# Designing a nanobody against a bacterial gamma-glutamylcyclotransferase

Target: MERLFIYGTLQPGGPNEHVLTAIGGEWEPAVIKGNLMEAGWGASMGYPGLILDDRGNDVQGHVFASSNLSAKWADLDAFEGEEYERIVAPVTLLTGEQVQAHVYVLRA

Starting nanobody (both chains are numbered sequentially): QVQLQESGGGLVQPGGSLRLSCSASGSTFSILRMGWYRQALGKQRELVANIGRGGTAFYIDSVKGRFTISRDNAKNMVYLQMNSLKPEDTAVYFCNAQRGGGVYVLEEDQYWGQGTQVTVSS

Computed backbone of the complex, before any changes:
């Protein structure tokens, strides 16, 4: 059983949800500590995404849990792209339980 | 600001092939993540394939081995080669550009073409 924290387009109801529903698994609402960065088109050429910060904001999202994820990490890494890295971090479920989940964050 | 124009759609028999093209305006093409989505009648728009600025491609399972996404940064073009077409591939195909990965993109950093119809019918 592996877990992925989702905070963007792959979430339930999001435009890319089908990428994860095709894998099959269970969703739980969750939060992760950090800050969402915005992209700029002018002088700043940064990319949008999450930077983890245990003193940061509650970033709302979902944990996707599935025994099928281990076979799909390479595909999901390609979907997200080289601007991001997948790391393991604590997330808090709405129950208050803290679990470890993979998450895609902006590469440093 | 990015503007996208698709071409290459049409009517084709099952088993046939089409090559979709998408031209992008603007000097920032090389940093964009490019993709193709499709929307069948009465269905939600779904991702088909995307390709990062470095050329790494992702495909949904139903098109793996049949479709190939590619990009030409010198010409500001992205392509979708569609082989072994099936009736279930019938849809309007949209070119998409975004600044960011698939996990998180702001609406204002995302751009869409007008769409091109692909119809697979005997």
């Amino acid at each position: 059983m592996e877990r992925l924290f989702i905070y963007g387009t792959l979430q339930p109801g999001g435009p890319n949800e089908h990428v994860l529903t095709a894998i099959g698994g269970e969703w739980e609402p969750a939060v992760i500590k950090g800050n969402l960065m915005e992209a700029g088109w002018g002088a700043s050429m940064g990319y949008p995404g999450l930077i983890l910060d245990d003193r940061g904001n509650d970033v709302q999202g979902h944990v996707f849990a599935s025994s099928n994820l281990s076979a799909k990490w390479a595909d999901l890494d390609a979907f997200e792209g080289e601007e991001y890295e997948r790391i393991v971090a604590p997330v808090t479920l709405l129950t208050g339980e803290q679990v470890q989940a993979h998450v895609y964050v902006l590469r440093a | 600001q990015v503007q996208l124009q698709e071409s290459g759609g049409g009517l084709v028999q099952p088993g046939g092939s089409l090559r979709l093209s998408c031209s992008a305006s603007g000097s920032t093409f090389s940093i964009l993540r490019m993709g193709w989505y499709r929307q069948a009648l009465g269905k939600q728009r779904e991702l088909v394939a995307n390709i990062g600025r470095g050329g790494t491609a992702f495909y949904i399972d139903s098109v793996k081995g049949r479709f190939t996404i590619s990009r030409d940064n010198a010409k500001n073009m992205v392509y979708l080669q569609m082989n072994s077409l099936k009736p279930e591939d019938t849809a309007v195909y949209f070119c998409n550009a975004q600044r960011g990965g698939g996990v998180y993109v702001l609406e204002e950093d995302q751009y869409w073409g007008q769409g091109t119809q692909v119809t697979v019918s005997s």

All structures and effects on binding here are computational predictions, not measurements.

## Step 1

Q: Could N50K, G100R and D109E weaken the interaction with the target?

A: Yes, they likely weaken it greatly. No reliable pose emerges, so contacts cannot identify the cause. Binder Asn50 (CDR2) and Gly100 (CDR3) originally graze the target, and long, charged replacements may not fit. Binder Asp109 had hydrogen-bonded to target Trp41.

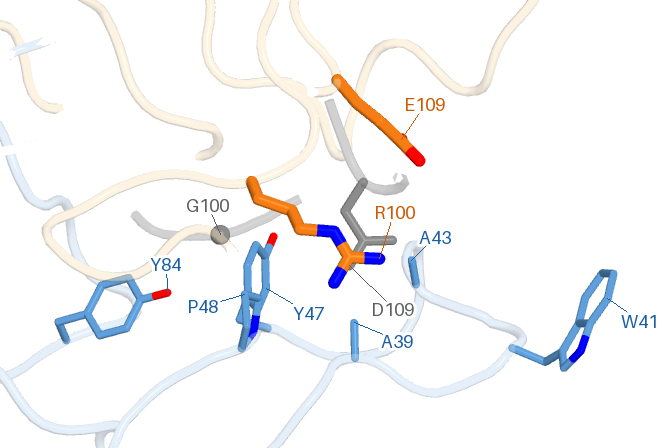
G100R and D109E with target Trp41, Tyr47, Pro48 and Tyr84; old side chains are gray, new ones orange and target residues blue. Only one of the repeated predictions is pictured each time, with dashes for its possible hydrogen bonds; some don't hold up in repeat predictions, and the text doesn't count them.

## Step 2

Q: Does the R99L/V105P variant show enhanced affinity over the working design?

A: Yes, predicted affinity is enhanced, and this becomes the working design. In CDR3, Leu99 gives up arginine's hydrogen bonds to the target backbone but still packs against target Ala39 and Trp41, a nonpolar patch suited to leucine. Pro105 makes little contact but may stiffen the loop. Either mutation could be responsible.

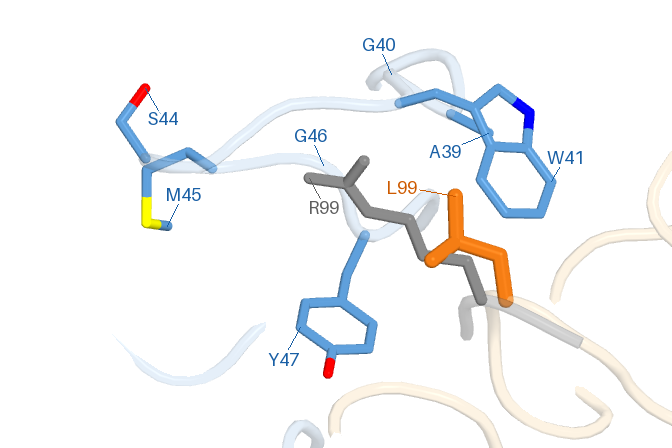
R99L with target Ala39, Trp41, Met45 and Tyr47.

## Step 3

Q: Is N50F/G102A a gain, a loss or neutral for binding?

A: A large predicted loss. Binder Asn50 now hydrogen-bonds to the backbone of target Phe79, which a phenylalanine side chain cannot do. Binder Ala102 keeps glycine's backbone bonds and adds packing on that same residue. However, CDR1 and CDR2 lose bonds to target Tyr47, suggesting that the added bulk disturbs the fit.

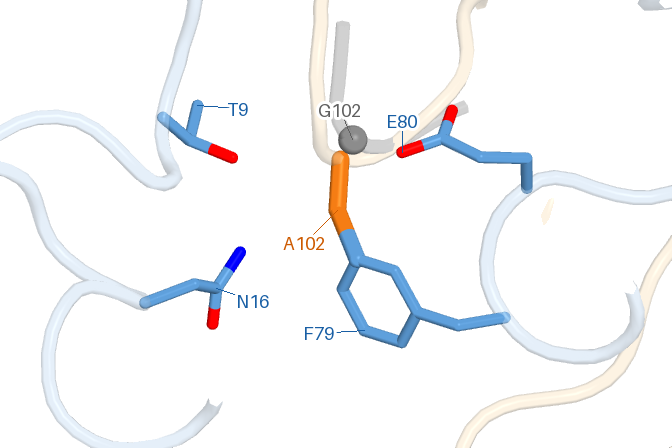
G102A with target Thr9, Asn16, Phe79 and Glu80.

## Step 4

Q: Would the T56Y/D109E variant outcompete the working design for the target?

A: No, it is predicted to lose badly. In CDR2, Thr56 rests on target Ala78, whereas tyrosine lies against target Glu82, perhaps too large for the original spot. Binder Glu109 gains a hydrogen bond to target Trp41, but packing on target Asn16 and Ala39 is lost elsewhere.

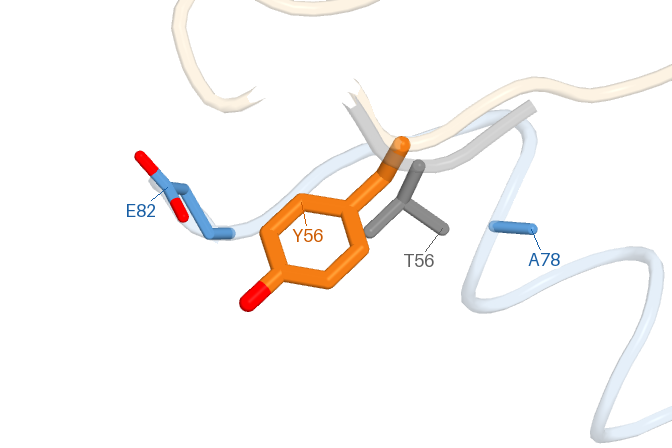
T56Y with target Ala78 and Glu82.

## Step 5

Q: Could T28I and P105V weaken the interaction?

A: Yes, they likely weaken it. Neither position makes much contact, but binder Leu32 and Tyr111 both come away from target Trp41. Removing the proline or altering CDR1 at position 28 may shift the loops around that ring.

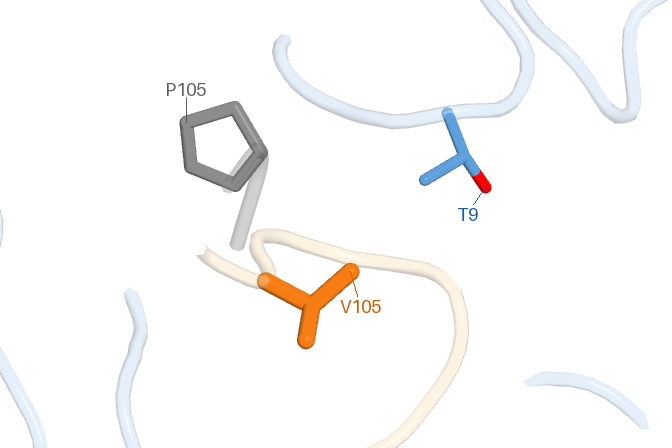
P105V with target Thr9, the old binder overlaid on the new pose.

## Step 6

Q: Does the L32I/F58V/D109S variant show enhanced affinity?

A: No, predicted affinity is sharply diminished, and no pose can be trusted. Binder Phe58 had covered target Val19, Asp75, Ala78 and Phe79, a helical surface that valine is probably too small to span. Altering binder Leu32, which packs on target Trp41, could also contribute; binder Asp109 had no stable contact.

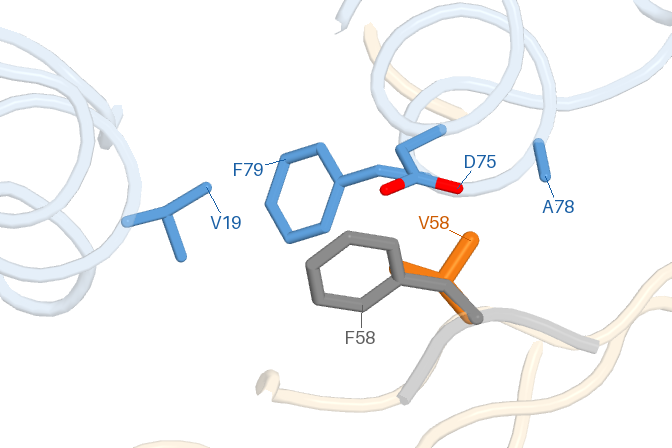
F58V with target Val19, Asp75, Ala78 and Phe79, the variant overlaid on the earlier pose.

## Step 7

Q: Is L99W/P105G a gain, a loss or neutral?

A: A predicted loss. Binder Trp99 reaches target Met45 and Pro48 but leaves target Trp41, as do binder Leu32 and Tyr111. The large ring may displace its neighbours, while glycine at 105 may loosen CDR3.

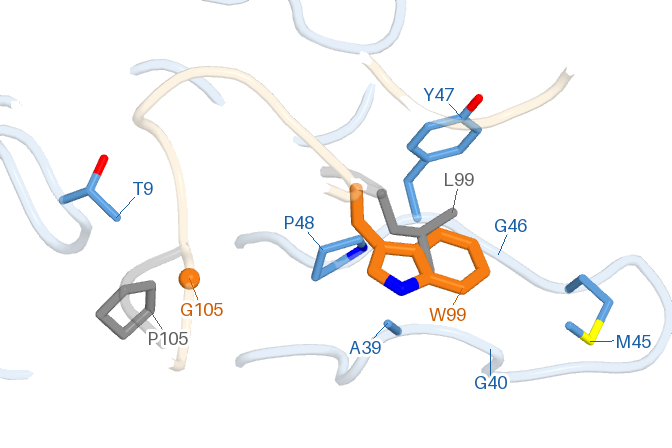
L99W and P105G with target Thr9, Ala39, Met45 and Pro48.

## Step 8

Q: Would L99F/V103L outcompete the working design?

A: No, it is expected to lose by a wide margin. Binder Phe99 trades target Ala39 and Trp41 for Pro48. Binder Leu103 adds packing on target Tyr84 but loses valine's backbone bonds to target Gly8 and Glu80. The extra bulk may keep CDR3 from seating properly.

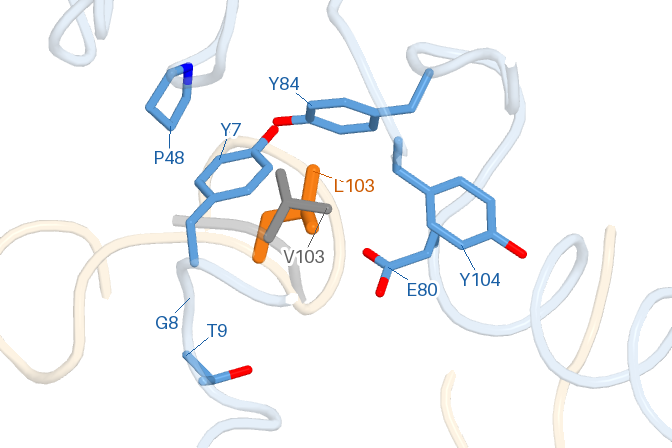
V103L with target Tyr7, Gly8, Glu80 and Tyr84.

## Step 9

Q: Could V103G and Q110M weaken the interaction?

A: Unlikely; they should strengthen it, and both enter the working design. Binder Gly103 gives up valine's packing, but its backbone bonds to target Thr9 and Glu80, suggesting that a close approach matters more than filling space. Binder Met110 packs against target Pro15, a nonpolar ring that glutamine only brushed. Either change may supply the gain.

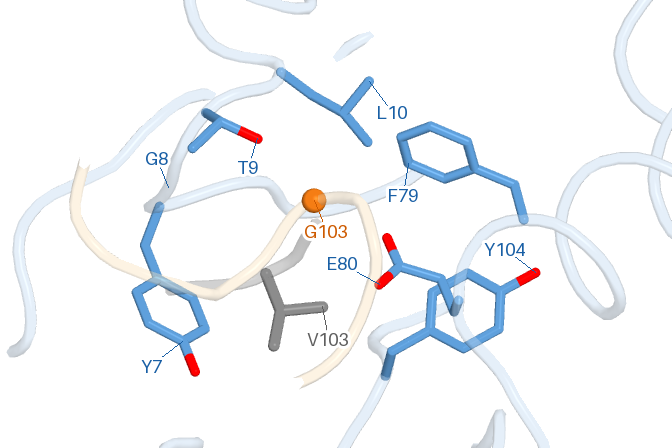
V103G with target Tyr7, Gly8, Thr9 and Glu80.

## Step 10

Q: Does the G101R/D109P variant show enhanced affinity?

A: No, computed affinity is greatly diminished. Binder Arg101 lies against target Pro48 and loses glycine's backbone bond to target Tyr84. Binder Gly102 and Gly103 also lose bonds, as though the loop tip were pushed aside. Binder Pro109 has no lasting contact but could distort CDR3.

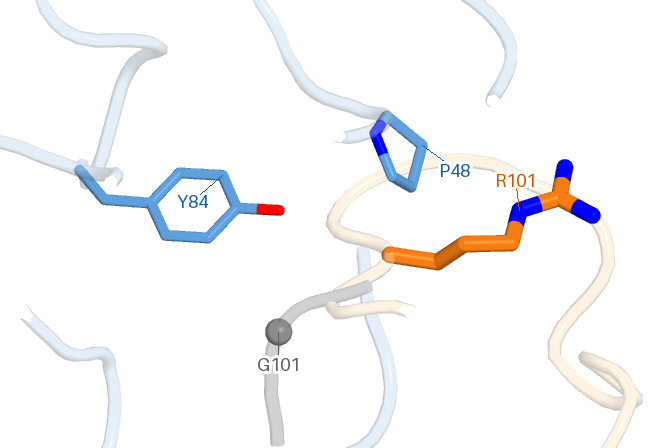
G101R with target Pro48 and Tyr84, the old binder overlaid on the new pose.

## Step 11

Q: Is G100W/G101W a gain, a loss or neutral?

A: A large predicted loss. Both tryptophans find packing, binder Trp100 on target Glu38, Trp41 and Pro48, and binder Trp101 on target Tyr84. Yet the pose shifts, and hydrogen bonds to target Thr9, Ala78 and Tyr84 disappear. The original fit apparently has no room for both rings.

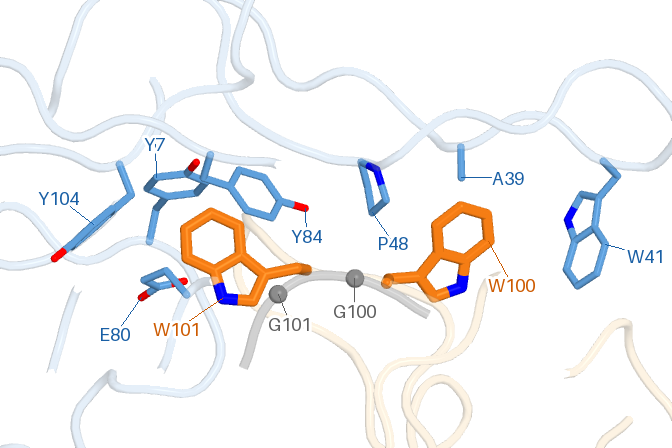
G100W and G101W with target Trp41, Pro48 and Tyr84, the old binder overlaid on the new pose.

## Step 12

Q: Would R33A/P105V outcompete the working design?

A: No, plausibly it would lose. In CDR1, Arg33 hydrogen-bonds to the backbone of target Ala78 and Phe79 at a helix end, where exposed carbonyls suit a positive donor. Alanine cannot replace those bonds. Binder Val105 gains packing on target Pro48, though losing the proline may carry its own cost.

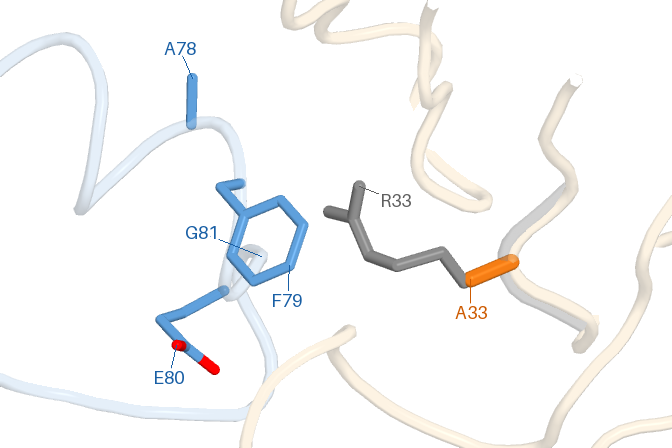
R33A with target Ala78, Phe79, Glu80 and Gly81.

## Step 13

Q: Could N50P and G101S weaken the interaction?

A: Yes, they likely weaken it severely. Binder Pro50 touches target Phe79 but cannot donate asparagine's hydrogen bond, and binder Arg33 loses its bond to target Ala78. Binder Ser101 bonds to target Glu80 while giving up the backbone bond to target Tyr84. The new contacts apparently do not compensate.

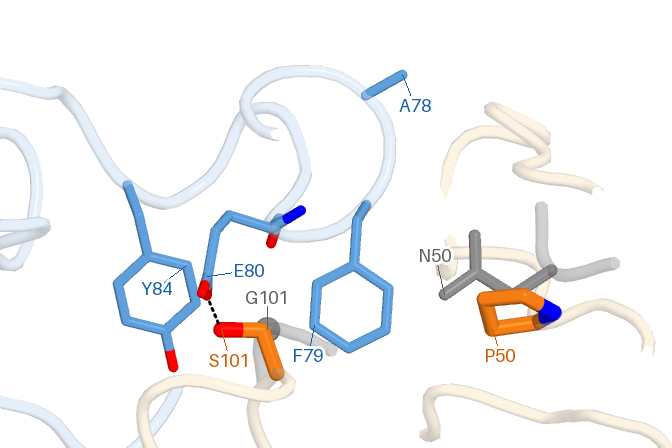
G101S and N50P with target Ala78, Phe79, Glu80 and Tyr84.

## Step 14

Q: Does the G54R/T56I/L106G variant show enhanced affinity?

A: Yes, modelled affinity is enhanced, and all three join the working design. In CDR2, Arg54 replaces a backbone bond to target Glu82 with a salt bridge and packing, while Ile56 offers target Ala78 a more hydrophobic partner. Gly106 may let CDR3 settle, since binder Tyr104 and Pro105 gain packing on target Leu36 and Pro48, respectively. The individual contributions are unresolved.

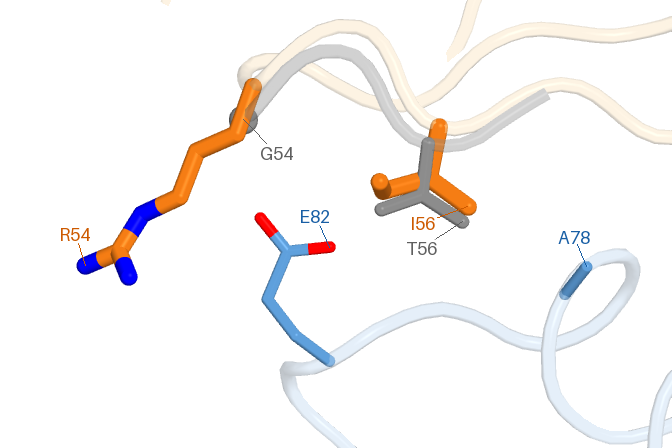
G54R and T56I with target Ala78 and Glu82.

## Step 15

Q: Is G100D/G101A/P105S a gain, a loss or neutral?

A: A predicted loss. Binder Asp100 presses against target Pro48 and Tyr84, probably a poor setting for a charge. Binder Ala101 bonds to target Thr9 instead of Tyr84, and binder Gly102 loses bonds to target Asn16 and Phe79. Binder Ser105 keeps its contact with target Pro48 but lacks proline's rigidity.

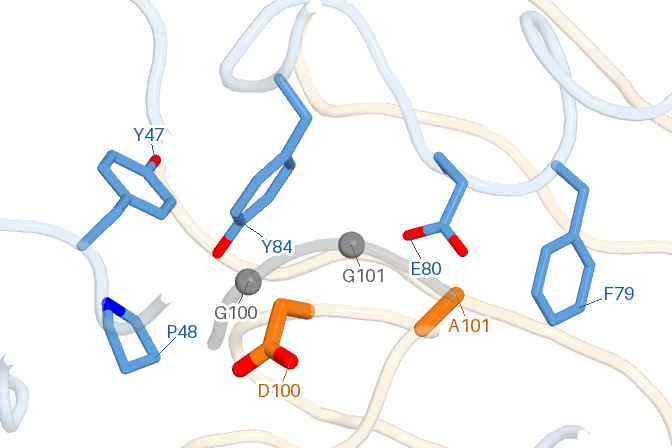
G101A and G100D with target Pro48, Phe79 and Tyr84.

## Step 16

Q: Would G100V/G106L outcompete the working design?

A: No, it is predicted to fall far behind. Binder Val100 packs on target Pro48, but binder Gly101 loses its bond to target Tyr84. Restoring binder Leu106 brings no stable contact, and the packing gained in step 14 by binder Tyr104 and Pro105 disappears. Either side chain could reshape the loop.

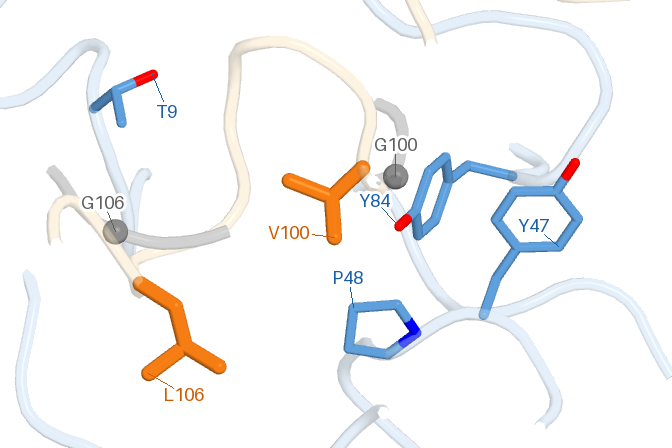
G100V and G106L with target Thr9, Tyr47, Pro48 and Tyr84.

## What this target wants from a binder

The best design comes from step 14 and carries G54R, T56I, R99L, V103G, V105P, L106G and Q110M. It is predicted to bind far better than the start, with a confidently modelled interface.

Final nanobody: QVQLQESGGGLVQPGGSLRLSCSASGSTFSILRMGWYRQALGKQRELVANIGRRGIAFYIDSVKGRFTISRDNAKNMVYLQMNSLKPEDTAVYFCNAQLGGGGYPGEEDMYWGQGTQVTVSS

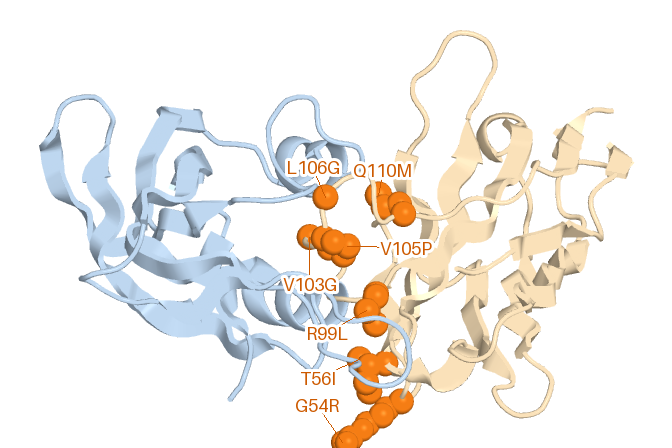
The final complex, with the target pale blue, the binder pale orange and side chains that differ from the start as orange spheres.

The predictions favor a glycine-rich CDR3 tip. Binder Gly101, Gly102 and Gly103 use their backbone to bond with target Thr9, Asn16, Phe79, Glu80 and Tyr84. Next to them, binder Tyr104 packs among target Tyr7, Leu36, Pro48 and Gly49, followed by proline and glycine.

They also favor hydrophobic side chains matched to the available space: binder Leu32, Leu99 and Tyr111 around target Trp41, binder Phe58 and Ile56 on the helix bearing target Ala78, and binder Met110 on target Pro15. Positive charge suits binder position 33, facing that helix's end, and positions 53 and 54, facing target Glu83 and Glu82.

The changes to avoid are larger side chains at binder positions 100 to 103, aromatics at 99, and replacements for Asn50 or Pro105. These were always tested alongside other mutations, so each warning is an inference. Across the steps, the predictions rarely reward new packing that costs backbone hydrogen bonds or the hold on target Trp41.